A binder for this site on ribonuclease P protein component 4, from Candidatus Thorarchaeota, faces a mixed chemical problem. Lysines and arginines lie near acidic side chains, small hydrophobic patches and exposed backbone, spread over helices and loops. Each polar group that the binder covers gives up water and needs a suitable partner in return.

All structures and effects described here are predicted, and none is measured. The binder is an antibody Fv, numbered sequentially along each chain. A script chooses the replacements, and each round is compared with the best design so far, called the template.

Target: MSKRSHPRVKAKRLAEVRVEILWEQAKKAIKSGRPEIARQQMFSARKIAQRTRTKLPQHINRRVCRSCGSILVPGDNCRVRVRHNRSKHLAVTCLNCGRVKRYDINK

Starting design: VH: QVQLVQSGAEVKKPGASVKVSCKAFGYTFTDYAIHWVRQAPGQGLEWVGWIDPEDGDTNYAQKFQGRVTMTRDTSISTAYMELSRLRSDDTAVYYCARGPISELSDTIWGQGTMVTVSS VL: DIQMTQSPSSVSASVGDRVTIACRASESINKNLNWYQQRPGKAPQLLIYAASSLISGVPSRFSGSGSGTDFTLTINSLQPEDFATYYCQQSKSETFTFGGGTKLEIK

In silico complex, binder last:
């Protein structure tokens, strides 16, 4: 243990590790046919991030519906479409709750 | 079309081993675990275990620990279940299945493989 | 392993009847319970996941309820195709278990 770590820095490092562990467990739960367990694990990950005032990593955040907490699997519980309105962007629709998230596509 | 196709029926003597195959079609094999479930004649469903085809990780029911081995060959999208030291009460239909990953998907089952263990 | 107990083991009913099947877990499984239907000579099919969520394409006459240790499957207005065996299955643990089954017979 580093004796120079502040309690907030130590708590944020622990939170980052716990969130990644929960994410790996949630991916296994999805594969094994346990989507409700995966949802519960990602709910826990979000609570950890809230308590430590950190954000979920982007690779996790893009795979979880902010509204219902579902782990997004294209071709199953979410639809991915490319849109060409003002700019090219990716529209991801959660089919469980209907929420749409948009991501810009760089050229 | 998503489909699981199993190997044909087997007749074995007590003490032998059996290896049942399950070939996946129509989806990314490594994205879903393959479960094995058996059903003795006139009896209920019994879960045997599952394998994650991506890394080969397995989980077995306690009853089968030490007698079952689940493997896969990702190059041909095929899972295997081997049961050793067969007894007459291992006589059953053995199913492979892919579980659901969301509320919008179904469980996909193979057609079943009858394994008969008799003297 | 978590033990699952179904009751009754069999039910005789007529087309149009309402049937309720019970399932009890040996410890709390929260809502991590699936219901399967198996017609004679066929592989089982998933009806309900997470205790109460109907799989796509399952008729609305099927419903599930419960949390913790006590769960029910209800079939309203039975149809001829509903005469089958029904299994509950817990998905809380990485080692799944099924109930003993409930055979629904036409009377």
């Amino acid at each position: 243990m580093s004796k120079r770590s502040h309690p907030r820095v130590k708590a944020k490092r622990l939170a980052e590790v716990r969130v990644e562990i929960l994410w790996e467990q949630a991916k296994k739960a999805i594969k094994s046919g346990r989507p409700e367990i995966a949802r519960q694990q990602m709910f826990s990950a979000r609570k950890i991030a809230q308590r430590t005032r950190t954000k979920l990593p982007q690779h996790i955040n893009r795979r979880v519906c902010r509204s219902c907490g579902s782990i997004l699997v294209p071709g199953d519980n979410c639809r991915v479409r490319v849109r060409h309105n003002r700019s090219k962007h990716l529209a991801v629709t959660c089919l469980n709750c209907g929420r749409v998230k948009r991501y810009d596509i760089n050229k | 079309q998503v489909q699981l196709v199993q190997s044909g029926a087997e007749v074995k003597k007590p003490g032998a081993s059996v290896k049942v195959s399950c070939k996946a079609f129509g989806y990314t094999f490594t994205d879903y675990a393959i479960h094995w479930v058996r059903q003795a004649p006139g009896q209920g469903l019994e879960w045997v275990g599952w394998i994650d085809p991506e890394d080969g990780d397995t989980n077995y029911a306690q009853k089968f620990q030490g007698r079952v081995t689940m493997t896969r060959d990702t190059s041909i999208s095929t899972a295997y279940m081997e049961l050793s030291r067969l007894r007459s009460d291992d006589t059953a239909v053995y199913y492979c299945a892919r579980g659901p990953i969301s509320e919008l998907s179904d469980t996909i089952w193979g057609q079943g493989t009858m394994v008969t263990v008799s003297s | 392993d978590i033990q699952m107990t179904q009751s009754p083991s069999s039910v005789s009913a007529s087309v149009g009847d309402r049937v309720t099947i019970a399932c009890r877990a040996s410890e709390s499984i929260n809502k991590n319970l699936n219901w399967y239907q198996q017609r004679p000579g066929k592989a089982p099919q998933l009806l309900i996941y997470a205790a109460s969520s109907l799989i796509s394409g399952v008729p609305s006459r099927f419903s599930g309820s419960g949390s913790g240790t006590d769960f029910t499957l209800t079939i309203n207005s039975l149809q001829p195709e509903d005469f089958a065996t029904y299994y509950c299955q817990q998905s809380k643990s990485e080692t799944f278990t099924f109930g003993g089954g409930t055979k629904l017979e036409i009377k």

At the start, heavy-chain Asp52, Glu54, Asp55 and Asp57 form an acidic cluster around target Lys28 and Lys31. The third heavy-chain binding loop, CDR-H3, reaches target Val73, Asp76, Asn77 and Leu95, while the light chain covers target Arg34 through Ile37.

## Round 1: Heavy-chain 52, 99 and 103

The variant with heavy-chain Asp52Trp, Gly99Asn and Glu103Thr shows poorer predicted binding. In the template, Asp52 forms salt bridges with target Lys28 and Lys31, Glu103 pairs with target Arg39, and Gly99 grazes target Gly33. The variant cannot be placed reliably on the target. Removing two acids that face basic residues is a plausible cost, though the three effects cannot be separated.

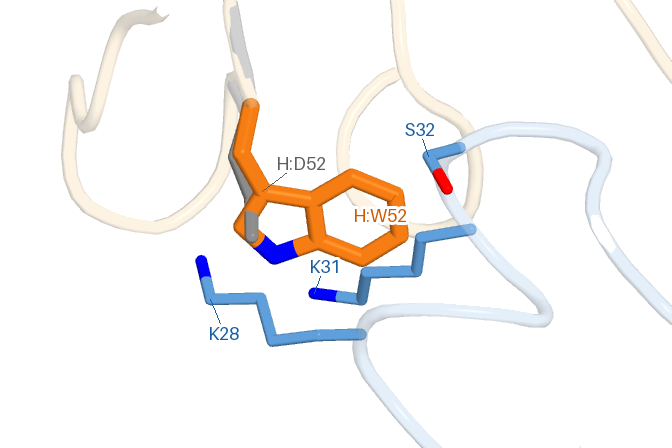
Heavy-chain Asp52Trp is overlaid on the template pose near target Lys28, Lys31 and Ser32, with the old side chain gray, the new one orange and target residues blue. These views use one predicted model apiece and draw its polar contacts as dashes; the text goes by what most predictions agree on, which may be fewer bonds.

## Round 2: Heavy-chain 35 and light-chain 92

Incorporating heavy-chain His35Val and light-chain Lys92Tyr is expected to reduce affinity. His35 hydrogen-bonds to the backbone of target Ser32, and Lys92 uses its own backbone to bond with target Arg34. No dependable pose emerges for the variant. Valine cannot make the histidine's bond, which may matter, but the tyrosine could also contribute.

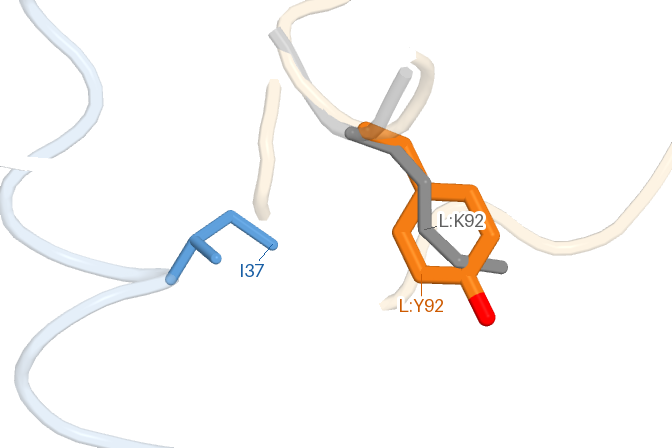
Light-chain Lys92Tyr is overlaid on the template pose beside target Ile37.

## Round 3: Heavy-chain 100

Heavy-chain Pro100Arg probably impairs binding, according to the prediction. The proline lightly touches target Ile30, Gly33, Arg34 and Pro35, whereas the arginine variant has no well-defined placement. In this template, a long, flexible cation may be harder to accommodate than a compact ring that restrains CDR-H3.

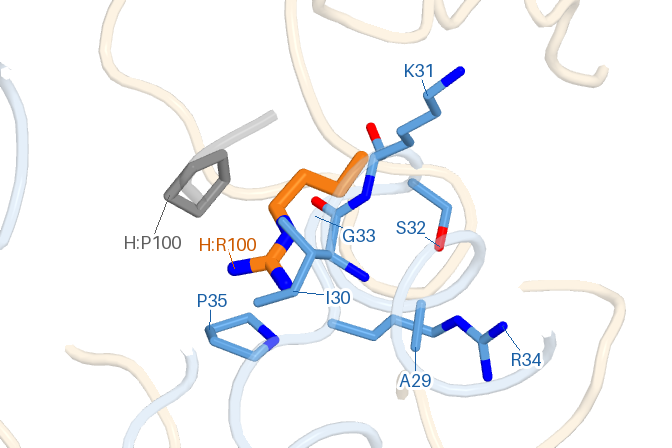
Heavy-chain Pro100Arg is superimposed on the template pose along target Ala29 through Pro35.

## Round 4: Heavy-chain 105

In the heavy-chain Ser105Ile variant, predicted recognition of the target is poorer than in the template. Serine hydrogen-bonds to target Asp76. The variant's contacts are uncertain, but a bulkier, nonpolar side chain seems a poor neighbor for that carboxylate.

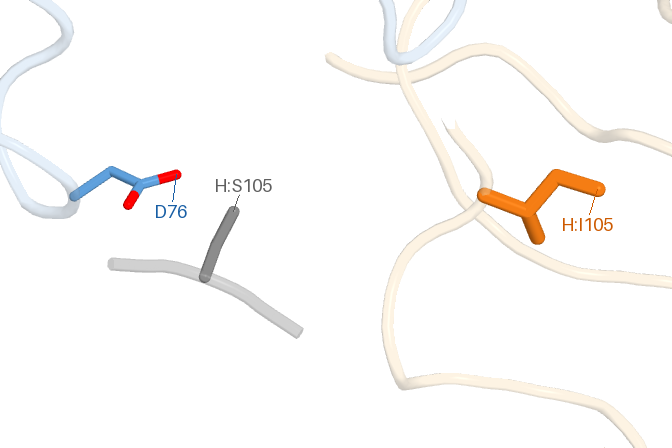
Heavy-chain Ser105Ile is overlaid on the template pose near target Asp76.

## Round 5: Heavy-chain 104 and light-chain 32

With heavy-chain Leu104Tyr and light-chain Asn32Tyr, the modelled grip on the target tightens, and this variant becomes the template. Leu104 rests against target Leu95 alone. Tyr104 spreads across target Asn77, Leu95 and Asn96 and hydrogen-bonds to the backbone of the last two. Tyrosine offers both a broad ring and a hydroxyl, a useful combination against loops with exposed peptide groups.

Light-chain Tyr32 keeps the contact with target Ile37 and adds Glu36. Elsewhere, heavy-chain Pro100 settles against target Gly33 and Pro35, and light-chain Ser91 bonds to target Glu36. Together these gains apparently outweigh the loss of the acidic cluster's salt bridges to target Lys28, although neither tyrosine can take sole credit.

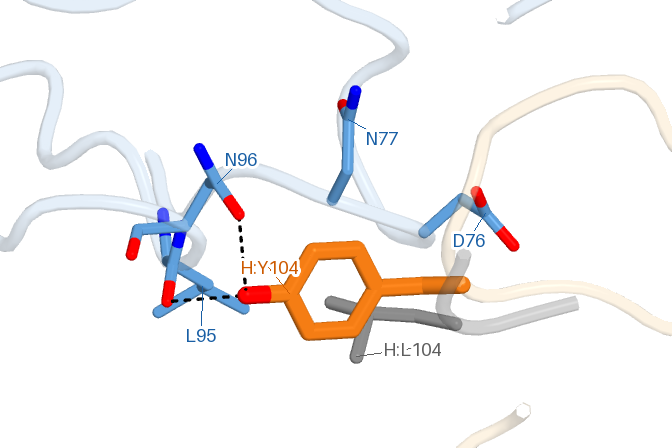
Heavy-chain Leu104Tyr is shown with target Asp76, Asn77, Leu95 and Asn96.

## Round 6: Heavy-chain 101 and 102

The variant with heavy-chain Ile101Leu and Ser102Pro shows far poorer computed binding. Ile101 lies against target Asp76, while Ser102 hydrogen-bonds to that aspartate and touches target Asn77. The variant yields no trustworthy pose. Proline removes a hydroxyl and constrains the backbone, and leucine shifts the side-chain branch, so either might disturb the loop's fit.

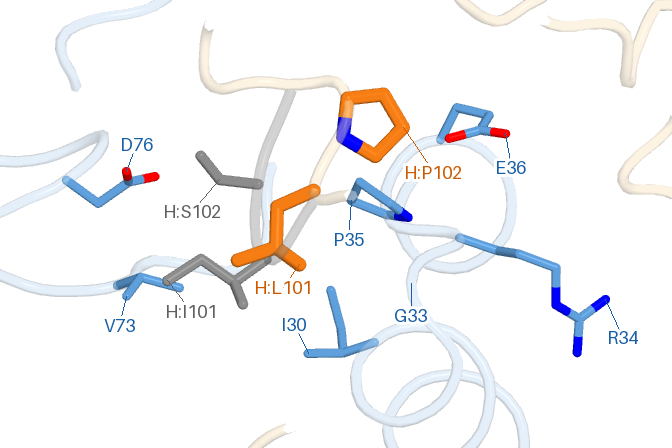
Heavy-chain Ile101Leu and Ser102Pro are overlaid on the template pose near target Ile30, Pro35, Val73 and Asp76.

## Round 7: Heavy-chain 32 and 101, light-chain 96

Incorporating heavy-chain Tyr32Asn and Ile101Phe with light-chain Phe96Trp is predicted to reduce affinity sharply. The original residues press against target Ile30, Asp76 and Arg34, respectively, and their successors cannot be located with confidence. Shrinking one packing group while enlarging two others could create both a gap and crowding.

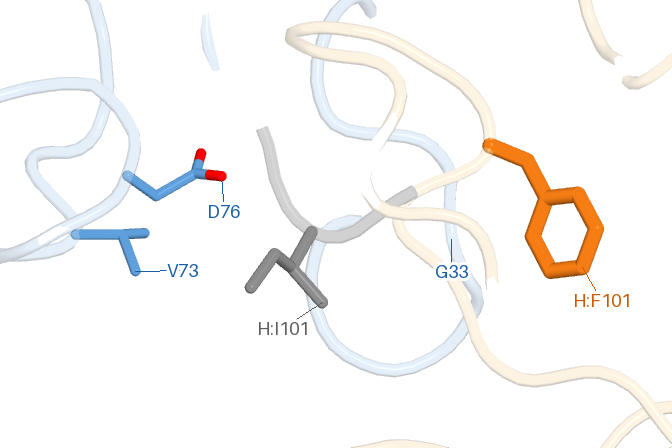
Heavy-chain Ile101Phe is superimposed on the template pose near target Gly33, Val73 and Asp76.

## Round 8: Heavy-chain 100 again

Heavy-chain Pro100Arg probably improves binding in the current model, and it is carried forward. Proline packs against target Gly33 and Pro35. Arginine keeps the Pro35 contact and adds a salt bridge to target Glu36, which loses its contact with light-chain Ala50.

The same replacement is unfavorable in round 3. The two templates differ only by the tyrosines of round 5, so one or both presumably create a setting in which arginine can reach the acid.

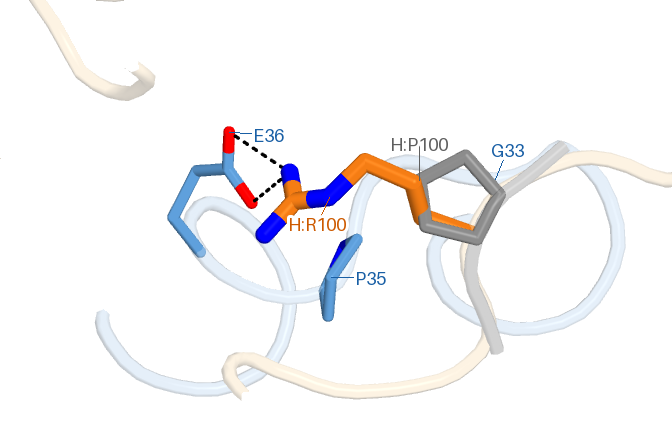
Heavy-chain Pro100Arg is shown with target Gly33, Pro35 and Glu36.

## Round 9: Heavy-chain 105 again

In the heavy-chain Ser105Asn variant, computed recognition is far poorer than in the template. Serine now only brushes target Asp76, and asparagine forms a hydrogen bond to it. However, heavy-chain Tyr104 loses its bond to the backbone of target Leu95. Heavy-chain Glu103 also loses a bond to target Ser70 and approaches the like charge of target Glu36. Taken with round 4, this suggests that side chains larger than serine displace the loop, even when they can bond locally.

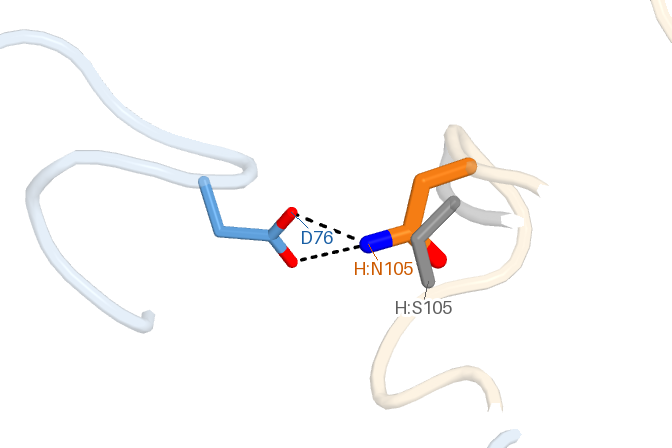
Heavy-chain Ser105Asn appears beside target Asp76.

## Round 10: Light-chain 94

The predicted grip of the light-chain Glu94Asp variant loosens greatly. Glutamate forms a salt bridge with target Arg34, which aspartate, one methylene shorter, scarcely reaches. Hydrogen bonds from heavy-chain Thr30 to target Lys31 and from heavy-chain Glu103 to target Ser70 also disappear. Reach appears to matter here, since the charge is unchanged.

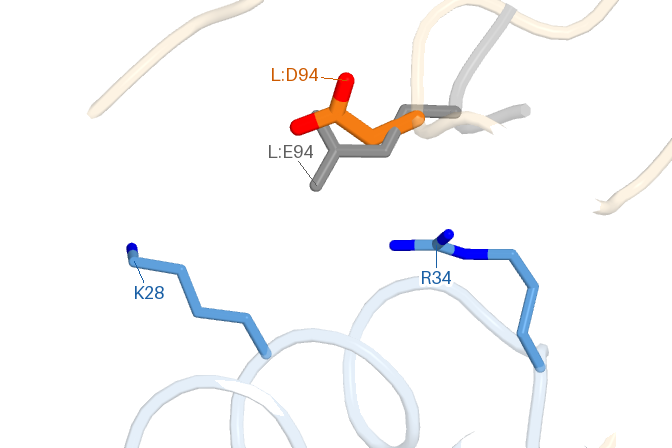
Light-chain Glu94Asp is shown with target Lys28 and Arg34.

## Round 11: Light-chain 91

The light-chain Ser91Thr variant shows essentially unchanged predicted binding, and the template stays. Threonine preserves the packing against target Arg34 and adds a backbone hydrogen bond with it, while heavy-chain Tyr32 loses contact with target Ile30. The gain and loss may cancel.

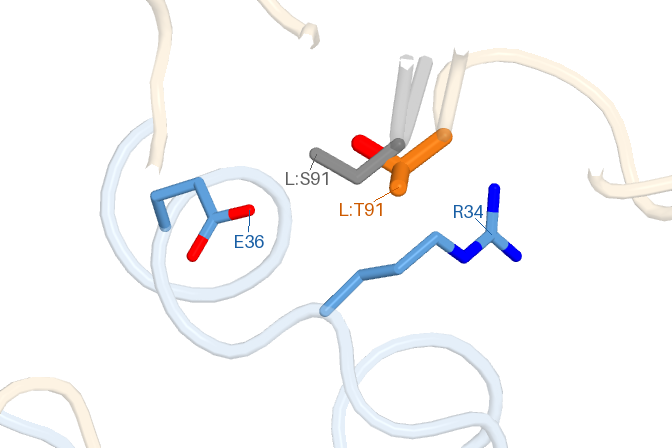
Light-chain Ser91Thr appears with target Arg34 and Glu36.

## Round 12: Heavy-chain 100 and light-chain 96

Incorporating heavy-chain Arg100Thr and light-chain Phe96Asn is expected to reduce affinity severely. Arg100 engages target Pro35 and Glu36, and Phe96 lies against target Arg34. The variant has no reliable placement. Threonine cannot supply the salt bridge, and asparagine lacks an aromatic face for the target arginine, so both losses may count.

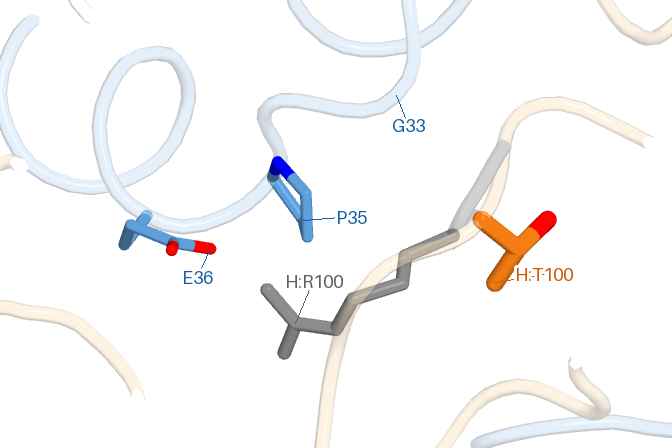
Heavy-chain Arg100Thr is overlaid on the template pose near target Gly33, Pro35 and Glu36.

## Round 13: Heavy-chain 100 and 101, light-chain 32

Heavy-chain Arg100His and Ile101Val with light-chain Tyr32Ser probably impair binding, as modelled. Histidine retains the contact with target Pro35 but gives up the salt bridge to Glu36. Valine touches target Ile30 and Val73 as well as Asp76, and the new serine trades packing against target Glu36 and Ile37 for a hydrogen bond to Glu36. Other contacts come and go, so the missing salt bridge is only a candidate explanation.

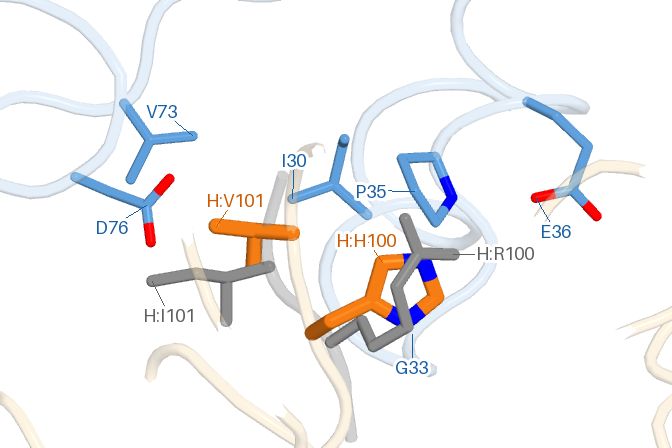
Heavy-chain Arg100His and Ile101Val are shown with target Ile30, Pro35, Glu36, Val73 and Asp76.

## Round 14: Heavy-chain 99, light-chain 32 and 91

In the variant with heavy-chain Gly99Phe and light-chain Tyr32Asn and Ser91Asn, predicted recognition improves over the template, and all three are carried forward. Asn91 exchanges serine's packing against target Arg34 for a hydrogen bond to the backbone of target Gly33, where no side chain obstructs the approach. Light-chain position 32 returns to its starting asparagine, keeping target Ile37 and releasing Glu36. Phe99, despite its size, only skims target Ser32 and Gly33, much as glycine skims Gly33.

Elsewhere, heavy-chain Asp52 and Asp55 regain salt bridges to target Lys28, and heavy-chain Tyr32 leaves target Ile30 to bond with Asp76. Heavy-chain Arg100 and Glu103 lose contacts with target Pro35 and Ser70, respectively. The benefit may come from a general reseating of the binder.

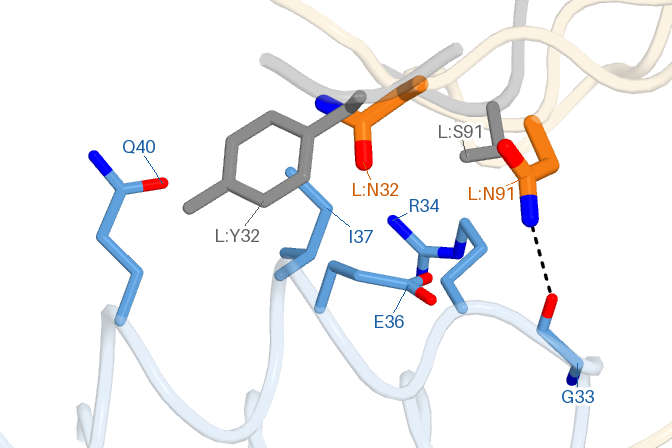
Light-chain Ser91Asn and Tyr32Asn appear with target Gly33, Arg34, Glu36, Ile37 and Gln40.

## Round 15: Light-chain 91 again

The modelled grip of the light-chain Asn91Arg variant neither tightens nor loosens appreciably, so asparagine stays. Both residues bond to the backbone of target Gly33. New packing, including heavy-chain Trp50 against target Lys28, may offset losses that include the salt bridge between heavy-chain Arg100 and target Glu36.

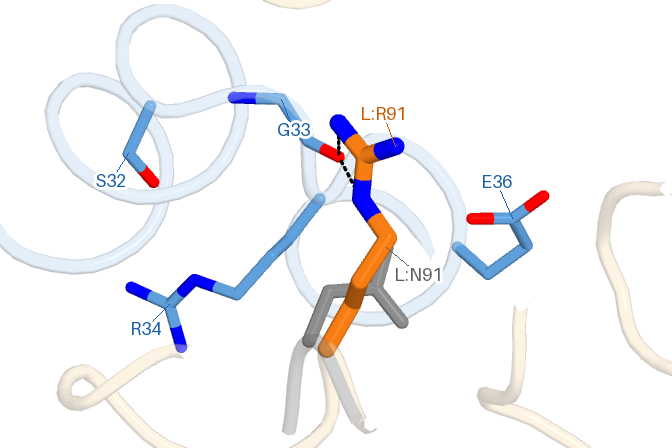
Light-chain Asn91Arg is shown with target Ser32, Gly33, Arg34 and Glu36.

## Round 16: Light-chain 94 again

The light-chain Glu94Asp variant shows about the same computed binding and is not adopted. In this template, both acids make only marginal contact with target Arg34. The contrast with round 10 suggests that shortening the side chain is costly when there is a salt bridge to lose.

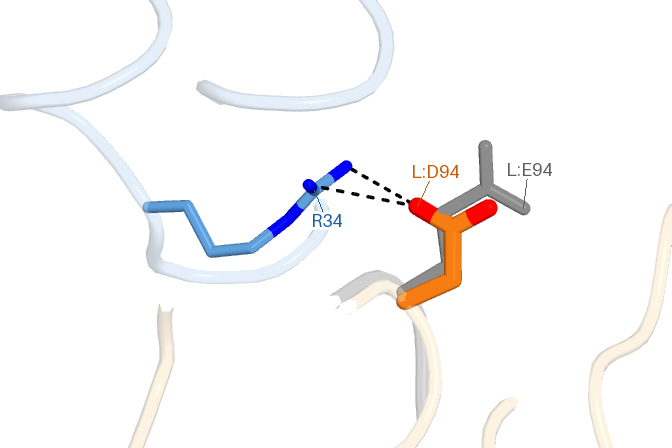
Light-chain Glu94Asp appears beside target Arg34.

## Round 17: Heavy-chain 99 and 104

Incorporating heavy-chain Phe99Met and Tyr104Lys is predicted to reduce affinity. Methionine, like phenylalanine, hardly meets target Ser32 and Gly33. Lysine still touches target Leu95 but loses the bond to its backbone and the packing against Asn77 and Asn96. Heavy-chain Arg100 also switches from target Glu36 to Asp76, and heavy-chain Ile101 leaves target Ile30 and Val73 for Pro35. Losing tyrosine is the more evident explanation, though it is not tested alone.

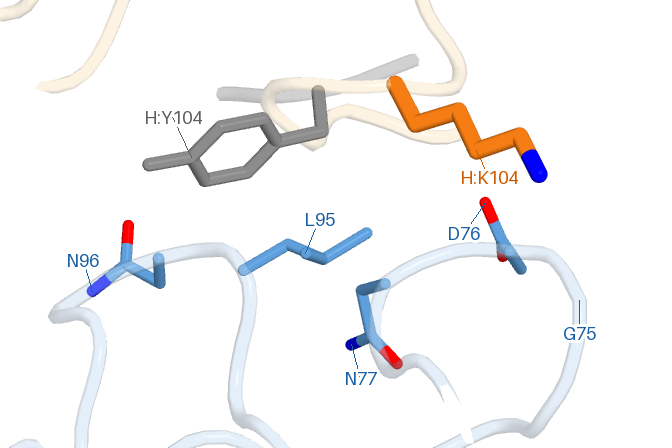
Heavy-chain Tyr104Lys is shown with target Asp76, Asn77, Leu95 and Asn96.

## Round 18: Heavy-chain 103

Heavy-chain Glu103Arg probably makes no difference to predicted binding, and glutamate stays. Glutamate now only grazes target Arg39, and arginine only grazes target Asn96. Such slight involvement may explain why even a charge reversal is tolerated.

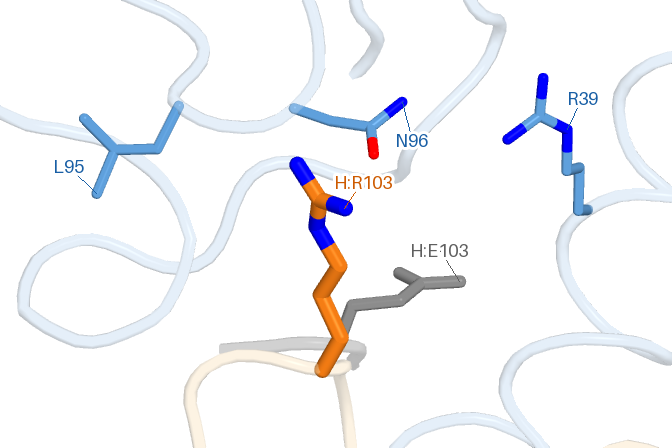
Heavy-chain Glu103Arg appears with target Arg39, Leu95 and Asn96.

## What the predictions favor

The best design is the template from round 14, which differs from the start by heavy-chain Gly99Phe, Pro100Arg and Leu104Tyr and light-chain Ser91Asn. Its predicted binding is far better than that of the starting design, with moderate confidence in the modelled interface.

Final design: VH: QVQLVQSGAEVKKPGASVKVSCKAFGYTFTDYAIHWVRQAPGQGLEWVGWIDPEDGDTNYAQKFQGRVTMTRDTSISTAYMELSRLRSDDTAVYYCARFRISEYSDTIWGQGTMVTVSS VL: DIQMTQSPSSVSASVGDRVTIACRASESINKNLNWYQQRPGKAPQLLIYAASSLISGVPSRFSGSGSGTDFTLTINSLQPEDFATYYCQQNKSETFTFGGGTKLEIK

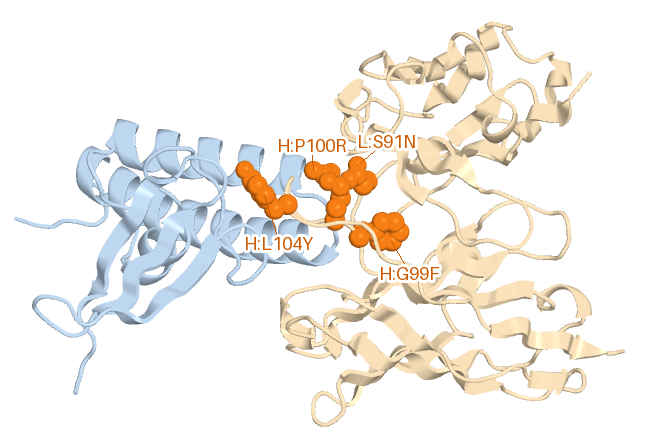
The final complex shows the target in pale blue, the binder in pale orange and the side chains that differ from the start as orange spheres.

The predictions favor a binder that answers each charged patch separately: acids at heavy-chain 52, 54, 55 and 57 for target Lys28 and Lys31, and arginine at heavy-chain 100, provided its surroundings let it reach target Glu36. They also favor hydrogen bonds to the target backbone, from heavy-chain Ala33 and His35 to Lys31 and Ser32, and from asparagine or arginine at light-chain 91 to Gly33.

Against the target's loops, the preferred heavy-chain set is a branched hydrophobe, Ile101, on target Ile30, Val73 and Asp76; small hydroxyl groups at 102 and 105 beside target Asp76; and tyrosine at 104 to combine packing with a backbone bond at target Leu95. Light-chain Phe96 supplies an aromatic surface for target Arg34.

The predictions disfavor enlarging heavy-chain Ser105 and shortening light-chain Glu94 while it holds a salt bridge. Combined replacements also argue, less directly, against disturbing heavy-chain His35, Asp52, Ile101, Ser102 and Tyr104 or light-chain Phe96. Heavy-chain 103 accepts either charge in the final setting, but such preferences depend on the template and deserve a fresh test whenever neighboring residues change.